# Substitutions in a minibinder against shikimate kinase

The site on this Flavobacteriaceae shikimate kinase posed a mixed chemical problem. Aliphatic and aromatic side chains lay among amides and charged groups, so a binder had to cover nonpolar surface while accommodating polar neighbours that are costly to strip of water. All structures and binding effects described here were computed, and are best read as plausible estimates rather than measurements.

Target sequence: MKIFLLGYMGSGKSTVGRLLAEQLSFEFLDLDQAIELQENIPVSTIFQKKGELYFRKQERKLLEWIIAKDKAVISLGGGTPCYGDNLDLIKDAKDSKTVYLKMSVQQLTDRLEKEKEQRPLISHLDKKEELEEFIRKHLFERGFYYSQSELIINCDNKKPQEIVDEIVAGL

Starting binder, 63 residues: EPLPPESNKPLSPEKLMILIRMAQAIERVGDRIKADGGKSQALIRLHAAMERRLEWLKRYLLQ

In silico complex, binder last:
Amino acid sequence: MKIFLLGYMGSGKSTVGRLLAEQLSFEFLDLDQAIELQENIPVSTIFQKKGELYFRKQERKLLEWIIAKDKAVISLGGGTPCYGDNLDLIKDAKDSKTVYLKMSVQQLTDRLEKEKEQRPLISHLDKKEELEEFIRKHLFERGFYYSQSELIINCDNKKPQEIVDEIVAGL
Amino acid sequence: EPLPPESNKPLSPEKLMILIRMAQAIERVGDRIKADGGKSQALIRLHAAMERRLEWLKRYLLQ
């Protein structure tokens, strides 16, 4: 079994993913981190210096390797399921489970306000209202892909372990 | 000049998982440092040593 976590940046995919993998005795993999480890530079630097097409090519190569794995929890980048036919590849993989960690725009805004310097897409948004509006629009576009997940977990006001328990119950 | 980054072969499953496990262990120590408010010099030294070890291992496994 392979479990893919989908969701917007700041939804807690890595925290939930690590706990879930530990509880199932599965390996945990963050796809963006895996790309960074292979390229030996940050994802932001890959986009800046090598471009999005190069990044998506490396992302697809790793995805094709990952779908052959067993007993793994995979945290996807926010844009991964939205690019090309990546979501179809993930959903068509043998014994694949897709889980959307859904979080409200407000709670995403609160979390990302603390992290915006680390995230190029939002680092220039000075006002919380501007950040919230950007997240709302961007999530509206991406939500079409996330909502195609087999399991949708509402994460608002829940501790990571509570979210893990809900995922396990819905497997 | 160092070899181009693109000279690396496709990622072996075993090597990637080694790097990911180490990177995740480093993140856990980092979280403990934040939770402690940066008061433990032992954790700070451990985190720095783990970061250096990961960097050395990346160079060894990817070249």

The starting design, which served as the first lead, met the target through helix 1. Binder Pro13 lay against target Trp65, Met17 against target Glu27, Leu19 against target Leu37, and Ile20 against target Leu29 and Ala34. Farther along the helix, binder Arg21, Gln24 and Glu27 made polar contacts.

## I20E

My read on I20E was a large loss in predicted affinity. Binder Ile20, in helix 1, had rested on target Leu29 and Ala34, whereas the mutant could not be placed reliably on the target. A carboxylate over these nonpolar side chains would presumably shed water without finding a charged partner.

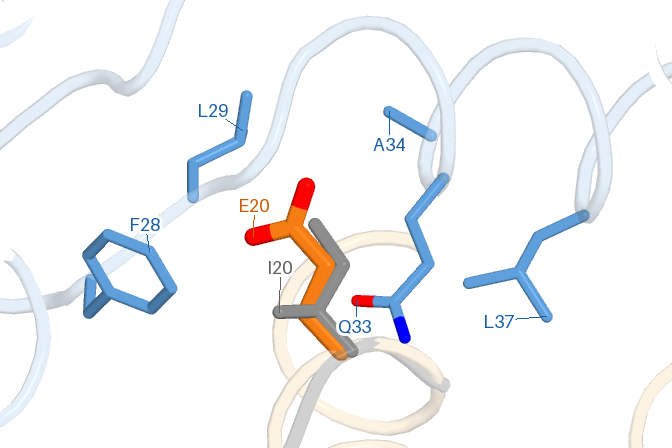
I20E laid onto the earlier design's pose, with the old side chain gray, the new one orange, and target Phe28, Leu29, Gln33, Ala34 and Leu37 blue. Dashes in these pictures mark polar contacts in a single prediction; the discussion ignores those that don't recur across predictions.

## I20V

Engineered into the current lead, I20V was predicted to preserve binding. Binder Val20 still covered target Leu29 and Ala34 and also touched Leu37, while binder Gln24 moved its hydrogen bond from target Gln33 to the Phe28 backbone. A smaller branched hydrocarbon apparently served the same purpose, but offered no advantage, so Ile20 stayed.

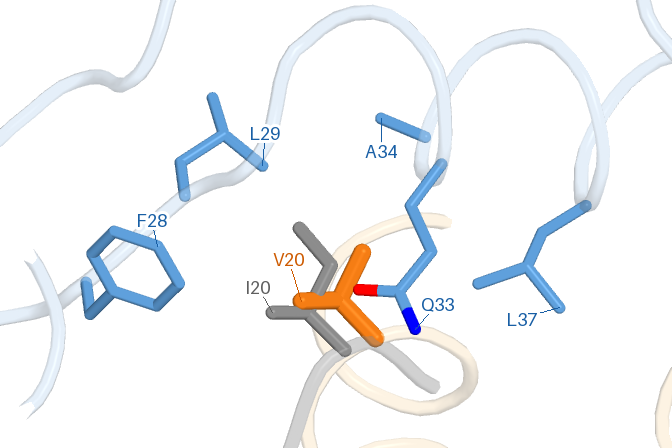
I20V beside target Phe28, Leu29, Gln33, Ala34 and Leu37.

## M17R

The M17R mutant's computed affinity sank far below that of the current lead. Binder Met17, in helix 1, had lain against target Glu27. Arginine might in principle have paired with that acid, but no dependable complex emerged. Repulsion from nearby target Lys69 or the loss of nonpolar packing were possible causes.

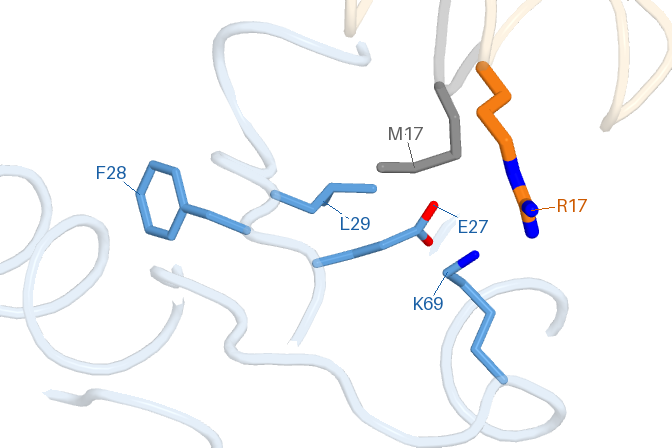
M17R near target Glu27, Phe28, Leu29 and Lys69.

## L16V

The L16V form was modelled to grip the target less tightly. Binder Leu16, in helix 1, had only grazed target Ala34, Leu62 and Trp65, while valine settled against Ala34 and Gln38. New contacts appeared near the start of the helix, but binder Met17 lost target Glu27, and binder Gln24 lost target Phe28 and Gln33. The shorter, β-branched side chain may have shifted how the helix sat.

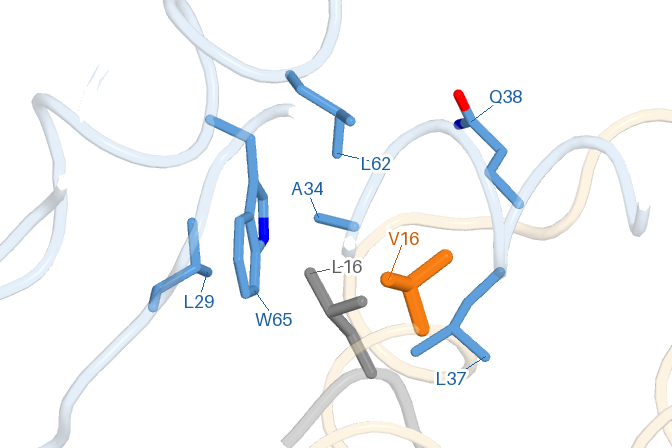
L16V among target Leu29, Ala34, Leu37, Gln38, Leu62 and Trp65.

## R21N

R21N was expected to lower affinity for the target. Binder Arg21, in helix 1, had formed a salt bridge with target Glu27, and with asparagine the binding geometry became uncertain. A short, neutral amide probably lacked both the reach and the charge to replace that pairing.

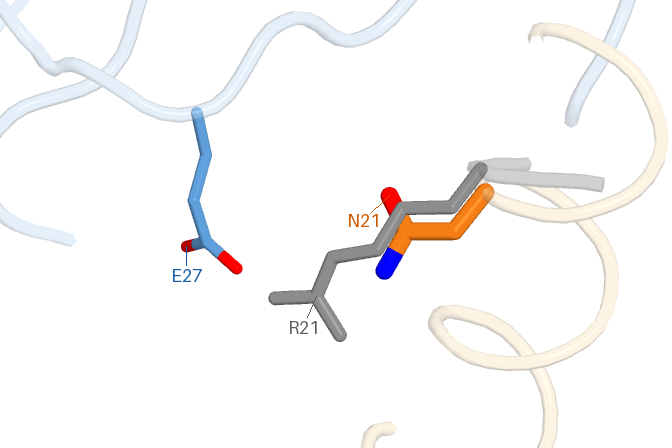
R21N with target Glu27.

## E27G

The binder with E27G was predicted to outbind the current lead by a wide margin. Binder Glu27, in helix 1, had made a salt bridge with target Arg18 and a hydrogen bond to Gln33. Glycine gave up both and hardly met Arg18, while binder Asp31 gained a hydrogen bond to target Thr15.

That exchange alone did not explain so large a gain. Perhaps the glutamate had cost more in crowding and desolvation than its bonds repaid. E27G was carried forward.

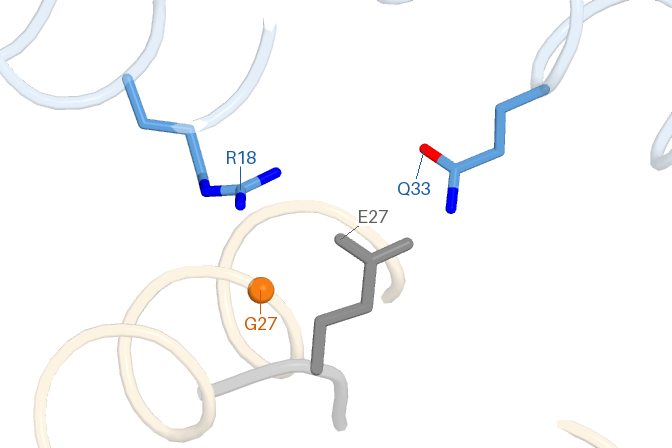
E27G beside target Arg18 and Gln33.

## A23Y

I read A23Y as a large loss in modelled affinity against the current lead, now the E27G mutant. Binder Ala23, in helix 1, had fitted against target Gln33, whereas tyrosine leaned on Leu37. Binder Leu16 and Ile20 both lost target Trp65, and binder Gln24 lost target Phe28, suggesting that the bulky ring propped the helix away from the surface.

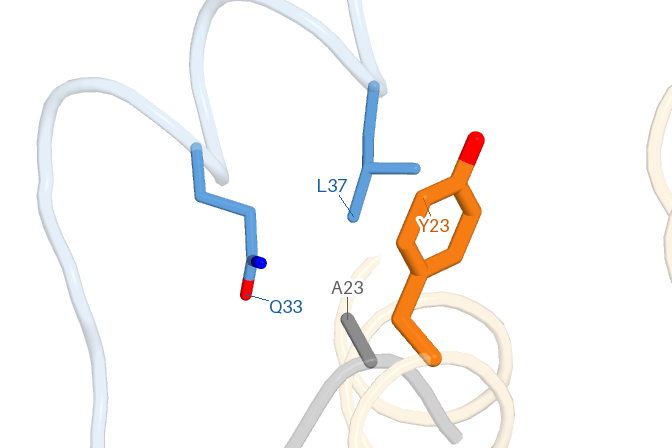
A23Y beside target Gln33 and Leu37.

## E6D

Built into the current lead, E6D left predicted binding about the same. Neither glutamate nor aspartate at this position in the binder's N-terminal loop made a lasting target contact. Shortening the side chain while keeping its charge presumably mattered little, and the substitution was not retained.

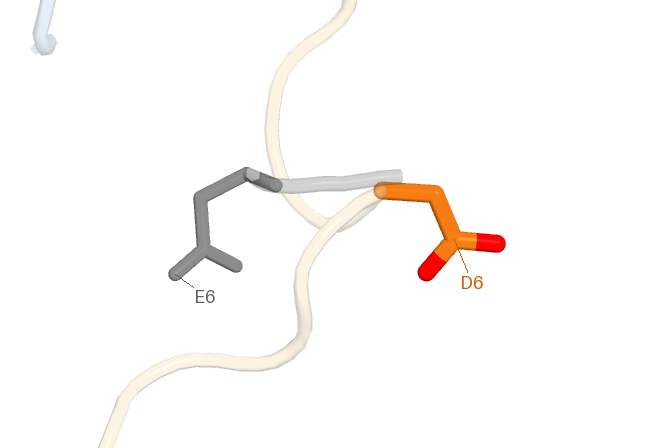
E6D with the old binder laid onto the new pose and no target residue close enough to draw.

## Q24T

The Q24T mutant's predicted affinity rose above that of the current lead. Binder Gln24, in helix 1, had touched target Phe28 and hydrogen-bonded to Gln33. Threonine nestled against both Arg18 and Phe28 and bonded to the Phe28 backbone. Binder Arg28 also gained packing and a hydrogen bond at target Arg18.

A short hydroxyl-bearing side chain probably lost less freedom on binding than a flexible glutamine. Q24T joined E27G in the lead.

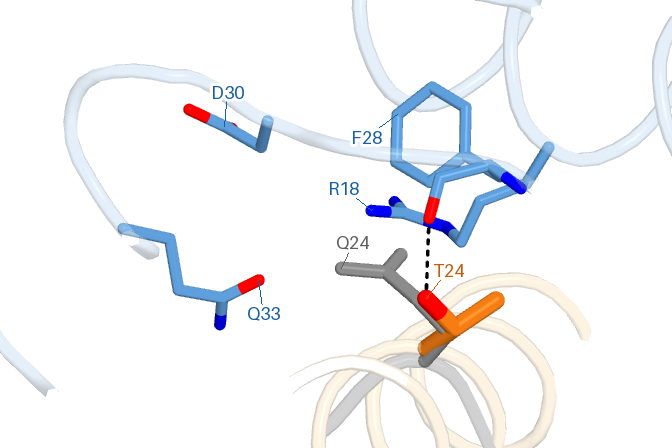
Q24T among target Arg18, Phe28, Asp30 and Gln33.

## I20Q

The I20Q form was computed to hold the target far less tightly. In the current lead, binder Ile20 covered target Leu29, Ala34 and Trp65, and of these glutamine kept only Leu29. Neither its new hydrogen bond to target Gln33 nor a contact between binder Leu16 and target Ala34 compensated. Together with I20E and I20V, this pointed to a need for nonpolar packing here, since even a neutral polar group fared poorly.

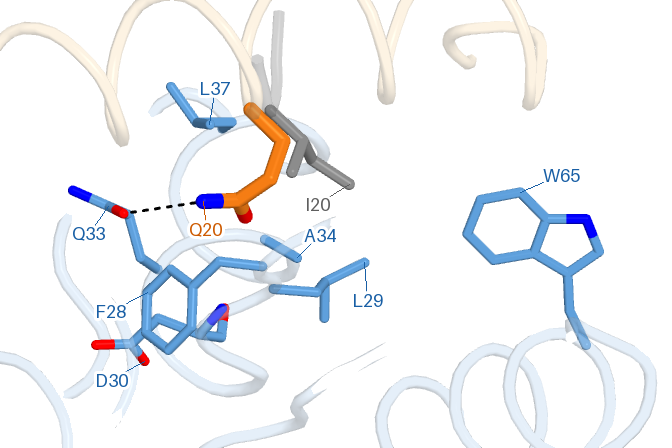
I20Q among target Phe28, Leu29, Asp30, Gln33, Ala34, Leu37 and Trp65.

## P13D

P13D was expected to leave affinity intact. Binder Pro13, at the start of helix 1, had rested on target Trp65, and aspartate kept that contact while adding a hydrogen bond. Elsewhere, binder Leu62 reached target Asn40 and binder Leu16 lost target Gln38. The changes appeared to balance, and Pro13 stayed.

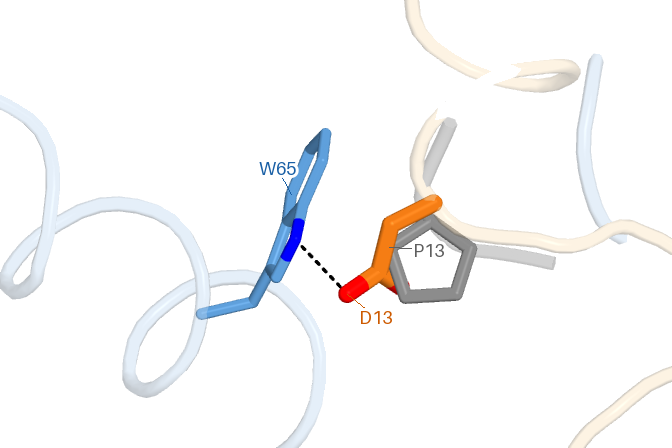
P13D with target Trp65.

## L11M

The binder with L11M matched the current lead in predicted binding. Binder Leu11, in the loop before helix 1, had only brushed target Leu37 and Gln38, and methionine merely skimmed Leu37. Neither seemed to bury enough surface to matter, so the lead was unchanged.

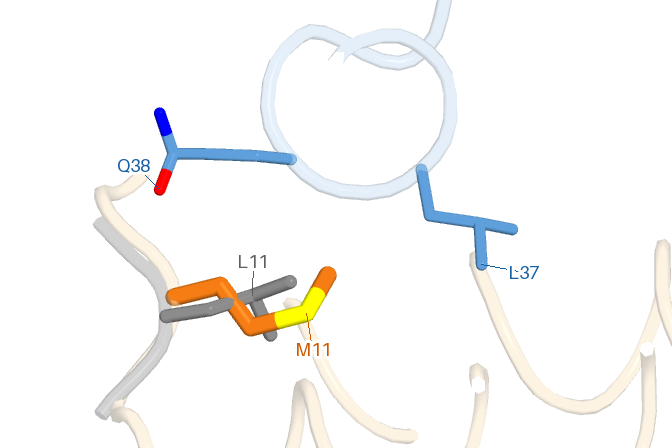
L11M near target Leu37 and Gln38.

## L62R

My read on L62R was a gain in computed affinity. Binder Leu62, near the end of helix 2, had no persistent target contact in the current lead. Arginine hydrogen-bonded to the backbone of target Leu37 and Gln38 and lay against Asn40. Its long side chain and guanidinium group plausibly suited the carbonyls left exposed where that target helix ended. L62R was kept alongside Q24T/E27G.

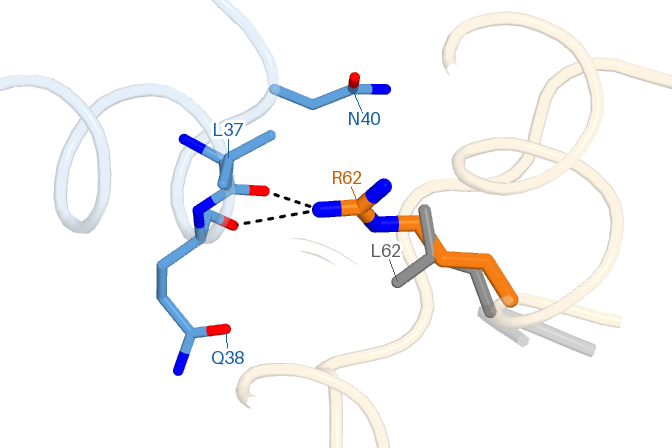
L62R beside target Leu37, Gln38 and Asn40.

## K58R

Introduced into the current lead, K58R was modelled to preserve binding. Binder Lys58, in helix 2, had leaned on target Leu37, whereas arginine turned to Asn40, touching it and forming a hydrogen bond. This looked like an even trade, and Lys58 remained.

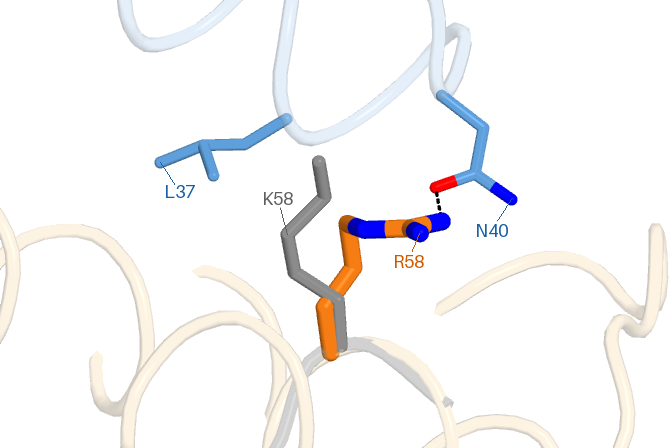
K58R with target Leu37 and Asn40.

## R28Y

The R28Y mutant's predicted affinity stayed level with the current lead's. Like binder Arg28 in helix 1, tyrosine lay against target Arg18 and bonded to its backbone. It also reached target Glu22, while binder Met17 lost target Lys69. Either large hydrogen-bond donor apparently sufficed, and Arg28 was kept.

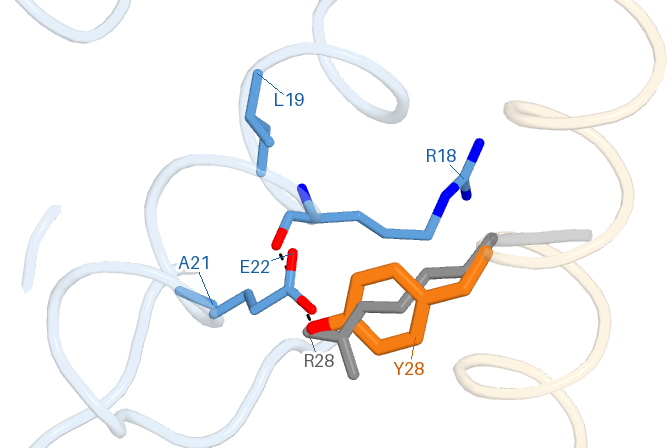
R28Y near target Arg18, Leu19, Ala21 and Glu22.

## R62Y

The R62Y form was predicted to grip less tightly than the current lead. Tyrosine kept binder Arg62's contacts with target Leu37, Gln38 and Asn40 and added a bond to the Asn40 backbone, while binder Met17 lost target Lys69. These contacts did not explain the decline, as R28Y had tolerated the same loss. Arginine's positive charge may have better suited the partially negative end of the target helix.

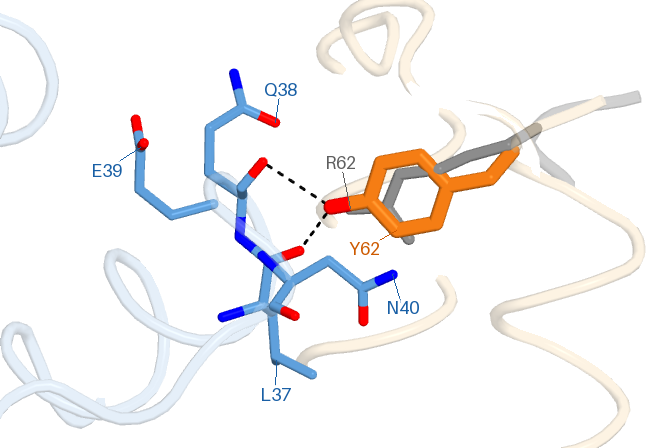
R62Y beside target Leu37, Gln38, Glu39 and Asn40.

## D31S

D31S was expected to leave affinity essentially unchanged. Binder Asp31, in helix 1, had touched and hydrogen-bonded to target Thr15 and formed a salt bridge with Arg18, whereas serine scarcely reached either. Those interactions perhaps yielded little net energy in competition with water, which also cautioned against crediting Asp31 for the effect of E27G. Asp31 stayed.

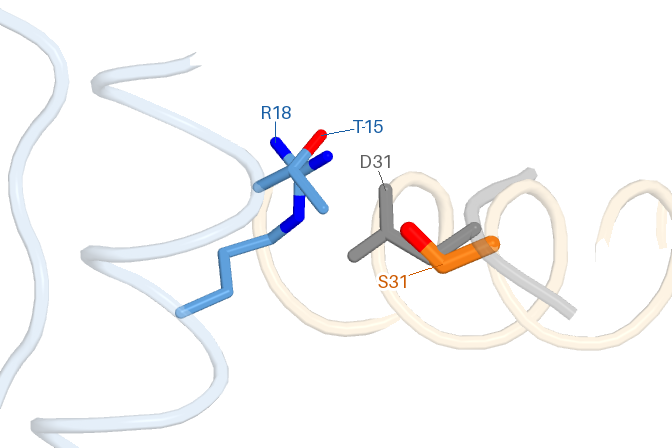
D31S with target Thr15 and Arg18.

## P13E

The binder with P13E equalled the current lead in modelled affinity. Glutamate preserved binder Pro13's contact with target Trp65 and added a hydrogen bond to it, as aspartate had. The bond may simply have replaced one with water, and the substitution was not adopted.

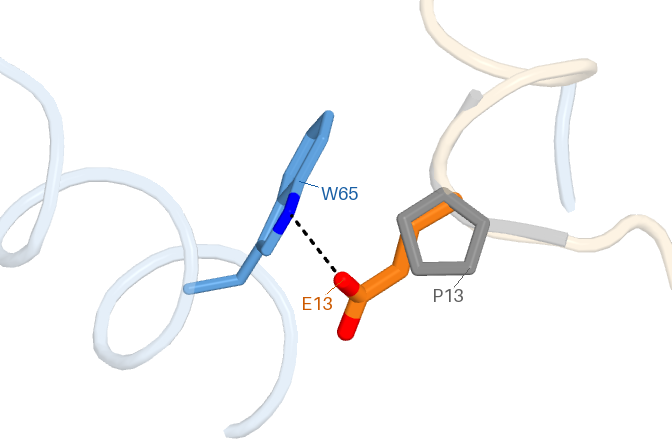
P13E with target Trp65.

## Q24T/E27G/L62R

The best design in the series was Q24T/E27G/L62R. Its predicted binding was far better than that of the starting design, and its interface was modelled with confidence.

Final binder sequence: EPLPPESNKPLSPEKLMILIRMATAIGRVGDRIKADGGKSQALIRLHAAMERRLEWLKRYLRQ

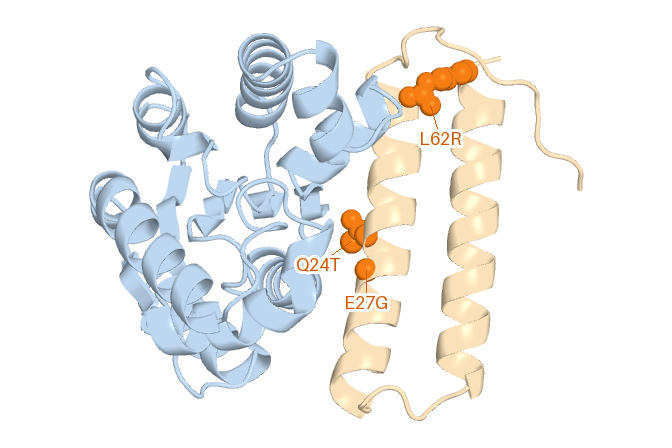
The whole final complex, with the target pale blue, the binder pale orange, and the side chains that differ from the start as orange spheres.

## What this target wanted from a binder

The predictions favored a nonpolar face on helix 1, with binder Leu16, Met17, Leu19 and Ile20 covering the patch around target Leu29, Ala34, Leu37 and Trp65. Binder position 20 suited a branched hydrocarbon, either isoleucine or valine. Leucine was preferred to valine at 16, and methionine to arginine at 17.

Beside that patch, the predictions favored small binder residues: alanine at 23, glycine at 27, and threonine at 24, where it could bond to the target Phe28 backbone. Arginine was preferred at binder position 21, opposite target Glu27, and at 62, against the backbone of target Leu37 and Gln38. Binder positions 6, 11, 13, 28, 31 and 58 tolerated the substitutions tried without benefiting.

The changes to avoid, by these predictions, were polar side chains at binder position 20, arginine at 17, a bulky ring at 23, and neutral replacements for Arg21 or Arg62. An added hydrogen bond was a poor guide on its own, particularly when it came at the expense of nonpolar packing.